Shaping a minibinder against a Massilia DUF6973 domain-containing protein

Target, the DUF6973 domain-containing protein from Massilia: MTTTYAELFQKLTASEKIHLALFPEQAAVIKRSAQRALLESELRFPGSRRNTPGDAFRHCFWSALLARDIGYASALRYTNAHEAFPDNPPDEKAMDLHNNAVGLSIGRYGGPNQILILRCVDALRTGRLKIIER

Starting minibinder, 83 residues: DEDDDEEALQAFLEAVLFGDDDEDDEDLGDFSDEEIDRLIDEFRRELGSNSPAAAVAFLFRRYGARRAAAVMRAFRDRGAFRQ

The site is a mostly helical stretch near the target's N-terminus. Target Y5, F9 and the run from L20 to P24 offer a largely nonpolar surface, accompanied by charged K17, E25 and K31. The binder meets it with helices 1, 3 and 4 and its C-terminal loop. All structures and binding outcomes here are computed, and none has been checked by experiment. Edits are always in the binder, and target residues are marked as such.

1. The first mutant is A69→P in helix 4, where alanine rests against target P24. Predicted binding is essentially unchanged, so the starting design remains the running best. Proline keeps that contact, suggesting that either compact side chain fits here.

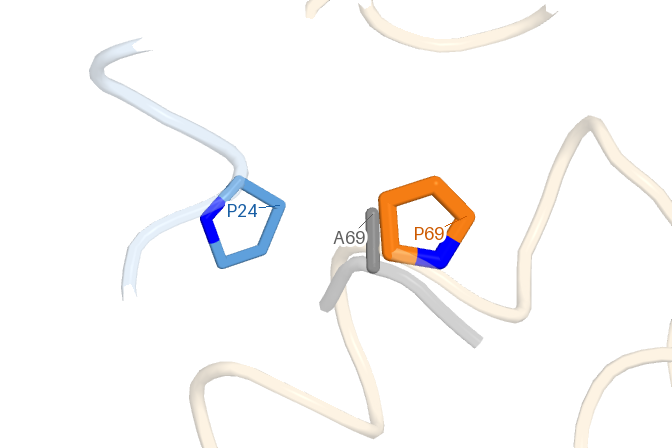
A69→P beside target P24, with the old side chain gray, the new one orange and target residues blue. In every panel, a dashed line is a polar contact in that particular model; the discussion ignores those that don't recur across predictions.

2. L13→N/M72→I changes a helix 1 leucine lying against target F9, K17 and L20, and a helix 4 methionine touching target P24. The pair is expected to reduce affinity greatly and is dropped. No reliable pose emerges. A polar amide probably suits leucine's greasy surroundings badly, though either edit could be responsible.

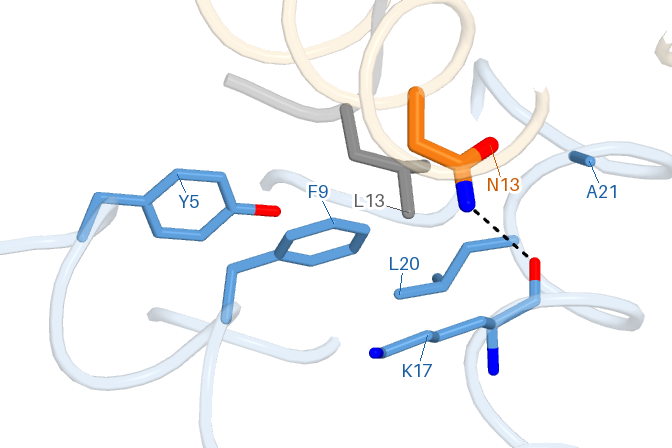
L13→N among target Y5, F9, K17, L20 and A21.

3. L28→D/M72→Y combines a loop position that has no lasting target contact with the methionine on target P24. This is a far poorer predicted binder, and the model cannot place it with confidence. Tyrosine may be too bulky, or aspartate may unsettle the binder's loop. Neither is kept.

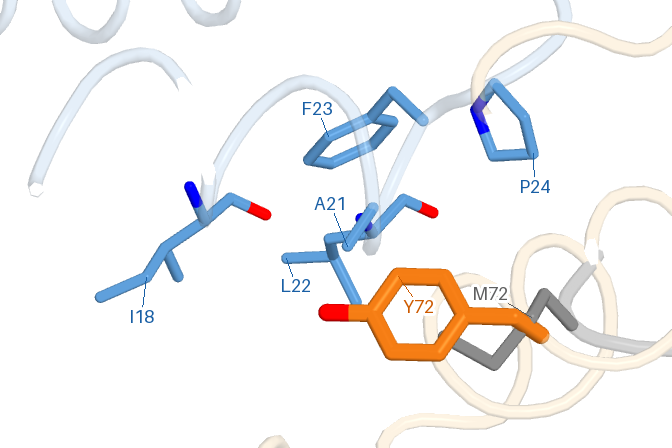
M72→Y laid onto the earlier pose, near target A21, L22, F23 and P24.

4. Q10→E/V16→L alters helix 1, where glutamine touches target Y5 and F9 and valine touches target A27. Predicted binding is stronger, and this becomes the running best. E10 forms a salt bridge with target K17, while the longer L16 spans target P24 and A27. Both charge pairing and fuller packing plausibly help, but their shares cannot be separated.

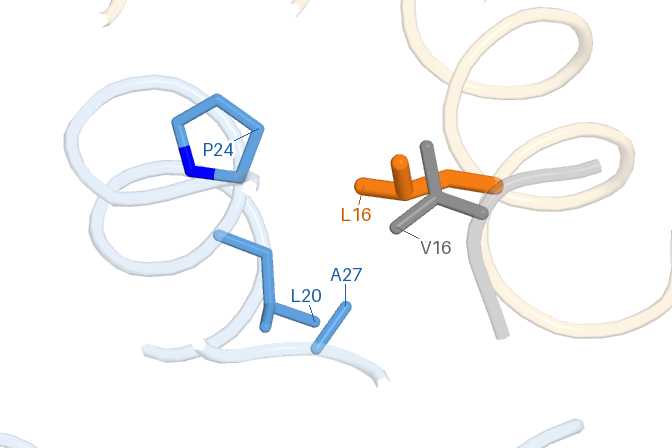
V16→L with target L20, P24 and A27.

5. E10→Q/R76→Q neutralizes two charges. E10 pairs with target K17, while R76 in helix 4 pairs with target E25, leans on target F23 and hydrogen-bonds to the backbone of target L22. Predicted binding is much weaker, so the running best stands. Q10 still hydrogen-bonds to target K17, but Q76 merely touches target L22. The lost salt bridges are a likely cause, even though binder R73 picks up target E25.

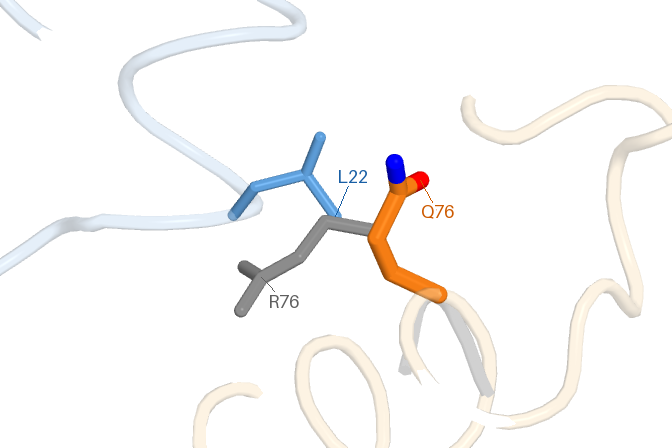
R76→Q near target L22, with the old binder laid onto the new pose.

6. In L16→I/M72→Y, the outgoing leucine covers target P24 and A27, and the methionine covers target A21 and P24. The mutant is a much poorer predicted binder and is discarded. It has no trustworthy pose. A beta-branched side chain and a rigid ring may fit badly around target P24, with the blame unresolved.

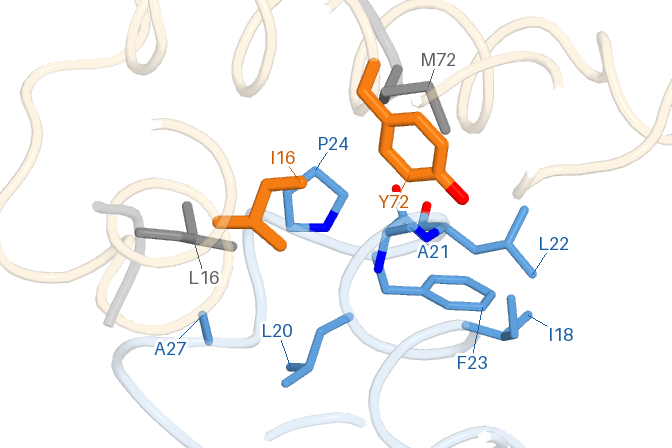
L16→I/M72→Y laid onto the earlier pose, around target A21, P24 and A27.

7. L17→Q replaces a helix 1 leucine that meets target A27 and has a backbone hydrogen bond with target K31. The edit is expected to reduce affinity and is not kept. Glutamine touches target Y5 and hydrogen-bonds to target K31, but neither it nor L16 reaches target A27, and E10's salt bridge disappears. The polar contact apparently cannot repay those losses.

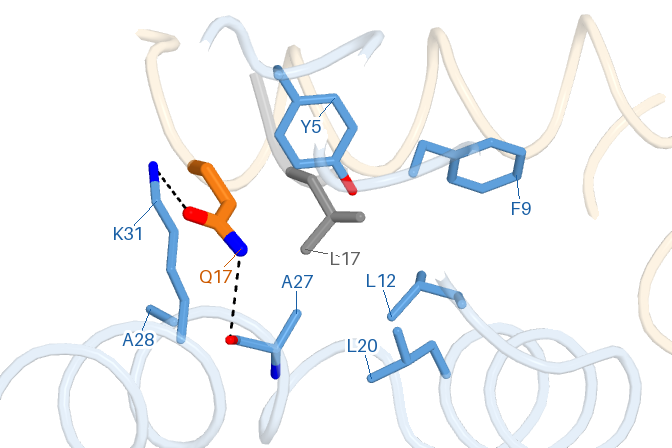
L17→Q with nearby target residues, including Y5, F9, A27 and K31.

8. E6→D shortens a helix 1 acid paired with target K17. Predicted affinity holds about level, and the running best retains E6. Aspartate makes no persistent contact, so this salt bridge looks dispensable, perhaps because E10 engages the same lysine.

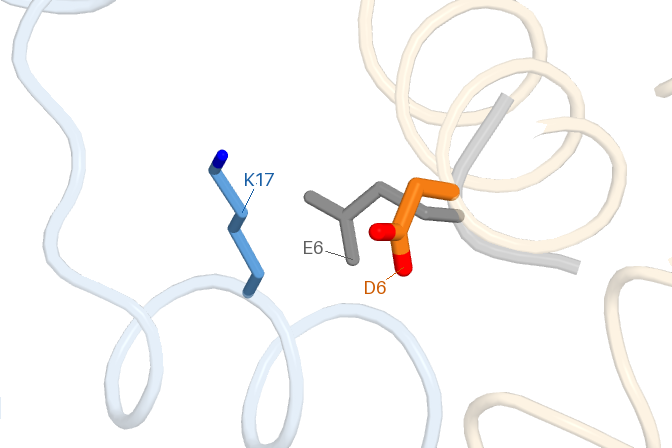
E6→D beside target K17.

9. L9→F/E10→K enlarges a helix 1 leucine that only grazes target K17 and A21, and reverses the charge facing target K17. Predicted binding is weaker, and both edits are dropped. The new ring lies against target F9, K17, L20 and A21, while binder K10 turns to target Y5 and F9. Losing the salt bridge may outweigh the added packing, although the ring itself could also be unfavorable.

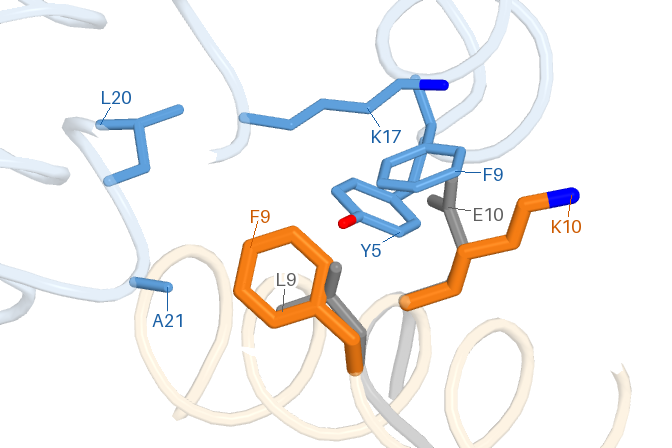
L9→F/E10→K near target Y5, F9, K17, L20 and A21, with the old binder laid onto the new pose.

10. F81→Y adds a hydroxyl to the loop residue resting on target L22. The result is a poorer predicted binder, so phenylalanine stays. Tyrosine retains the contact, and the small rearrangements elsewhere offer no clear explanation. The hydroxyl may be awkward in a nonpolar spot.

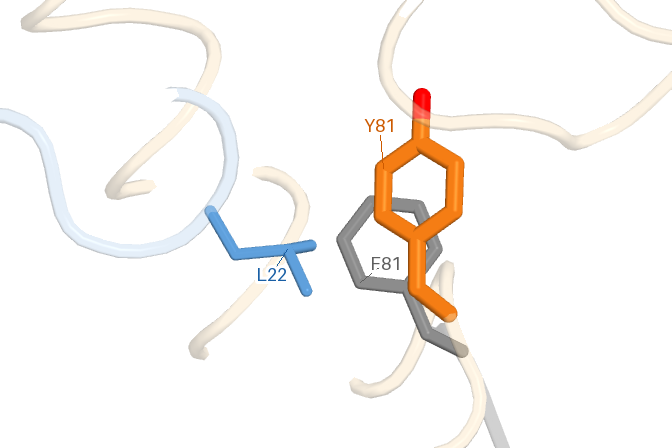
F81→Y beside target L22.

11. L47→R puts a charge in helix 2, at a position without regular target contact. It is expected to enhance affinity and joins E10 and L16 in the running best. Arginine also stays off the target. Elsewhere, L9 settles against target K17 and R73 replaces M72 on target P24, so any benefit is presumably indirect.

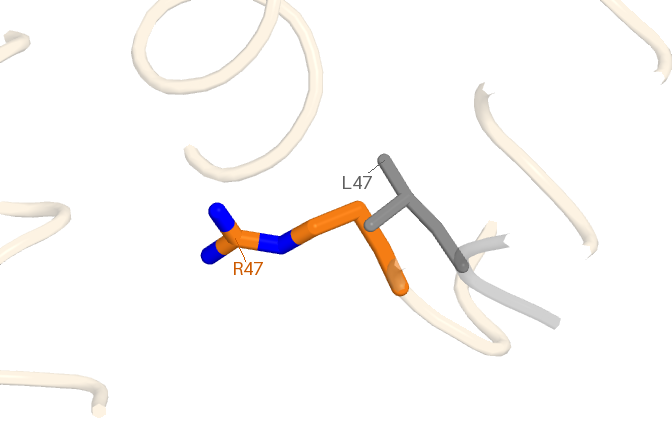
L47→R, with no target residue close enough to be drawn.

12. R76→I swaps out the arginine that engages target F23, E25 and the L22 backbone. Predicted binding is far weaker, no dependable pose is found, and R76 is retained. Isoleucine can supply neither a salt bridge nor a side-chain hydrogen bond, so this single edit suggests that arginine's reach and polar tip matter.

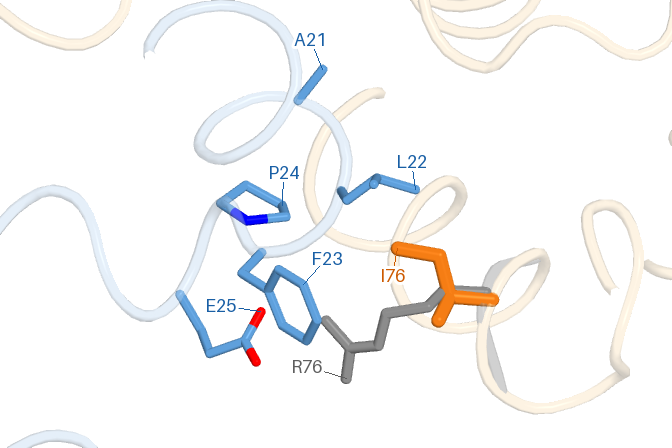
R76→I laid onto the earlier pose, beside target residues A21 through E25.

13. L16→A/Q83→H trims the leucine on target P24 and A27 and changes the binder's last residue, which has no stable target partner. This should greatly reduce predicted affinity and is set aside. Neither new residue holds a contact, and the binder shifts, taking E10 and L13 off target K17. Lost bulk at position 16 is the likelier cause, though it is not isolated.

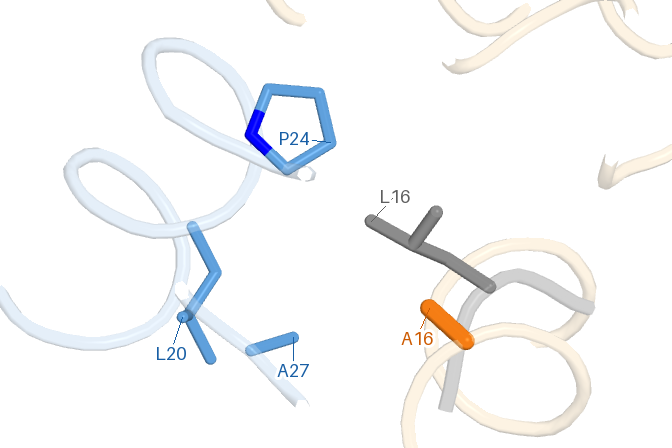
L16→A with target L20, P24 and A27.

14. P52→A changes the helix 3 proline nestled against target I18 and L22. Predicted binding weakens, leaving the running best as it is. Alanine touches target A21 and L22 but misses target I18, hinting that the proline ring fills this space better.

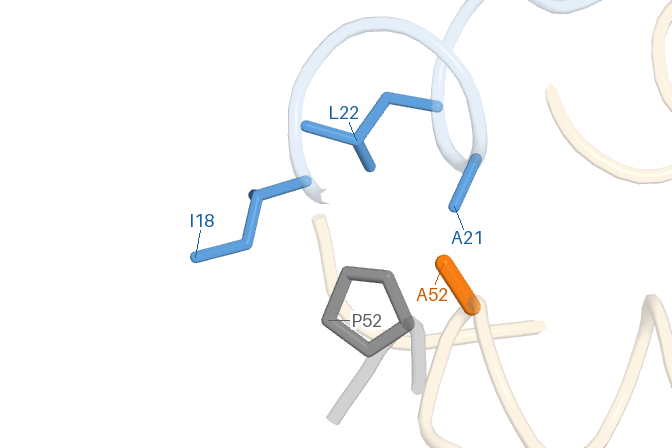
P52→A with target I18, A21 and L22.

15. L17→K returns to the leucine contacting target A27 and K31. The mutant is a far poorer predicted binder and goes no further. The new lysine only brushes target Y5, and the pose moves, separating E10 and L13 from target K17. As with glutamine, a polar end seems ill-suited here, and repulsion from target K31 may add to the cost.

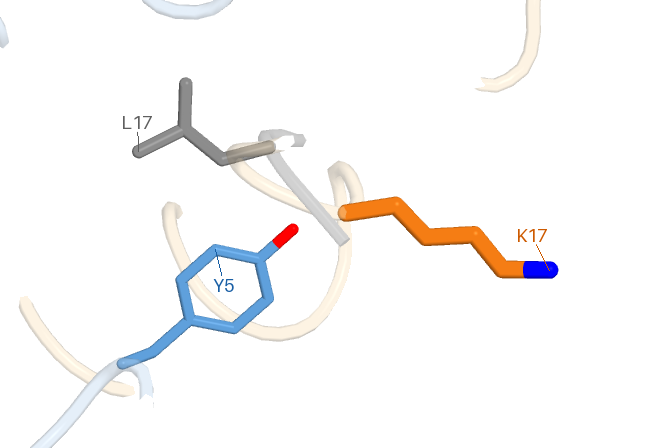
Binder L17→K near target Y5, with the old binder laid onto the new pose.

16. G29→D/Y63→L edits a loop glycine and a helix 3 tyrosine, neither in sustained contact with the target. Predicted binding is much weaker, and neither edit is carried forward. The new residues also stay off the target, yet the binder shifts and E10 loses its salt bridge. Direct contacts do not explain this, but the binder's own fold may be disturbed.

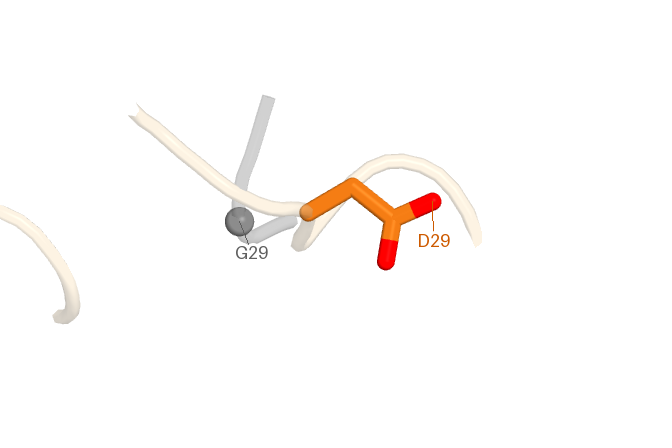
G29→D, with the old binder laid onto the new pose and no target residue near enough to draw.

17. L16→V/M72→Y replaces the leucine on target P24 and A27 and the methionine now on target A21. The combination is expected to reduce affinity sharply, gives no convincing pose and is rejected. Since the starting design docks with V16, suspicion falls on tyrosine crowding the interface, although it is never tested alone.

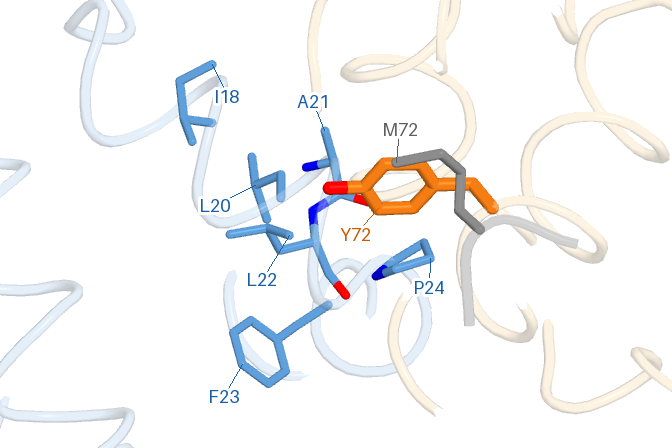
M72→Y laid onto the earlier pose, near target I18 and L20 through P24.

18. P52→F puts an aromatic ring where proline meets target I18 and L22. Predicted binding is far weaker, so proline remains. Phenylalanine touches target I18 and A21 but gives up target L22, and several helix 1 contacts vanish. Together with the alanine result, this suggests a spot that needs proline's size or backbone rigidity.

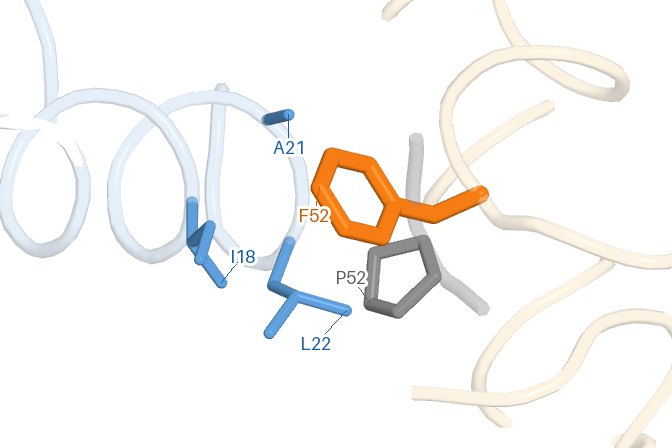
P52→F with target I18, A21 and L22.

The overall best is mutant 11, carrying Q10→E/V16→L/L47→R. It is a far better predicted binder than the starting design, with a confidently modelled interface.

Final sequence: DEDDDEEALEAFLEALLFGDDDEDDEDLGDFSDEEIDRLIDEFRRERGSNSPAAAVAFLFRRYGARRAAAVMRAFRDRGAFRQ

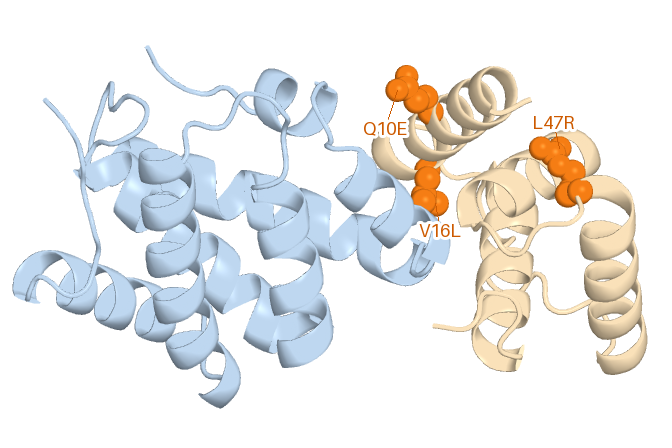
The final complex, with the target pale blue, the binder pale orange and the side chains that differ from the start as orange spheres.

For this target, the predictions favor a nonpolar core supported by charge pairs. On helix 1, that means leucines at 13, 16 and 17 covering target L20, P24 and A27, with F18 against target Y5 and F9. An acid at 10 complements target K17, while the salt bridge from position 6 appears optional. Around target L22, the preferred residues are a compact proline at 52, phenylalanine at 81 and especially arginine at 76, which reaches both the target backbone and target E25. Away from the interface, arginine is favored over leucine at 47.

The predictions argue against polar or charged side chains at binder position 17, shrinking or enlarging P52, adding a hydroxyl at 81 and giving up R76. With less certainty, because the edits come in pairs, they also discourage a polar residue at 13, a small one at 16, a positive charge at 10 and tyrosine at 72. Even positions that never touch the target call for care, since editing them can shift the whole modelled pose.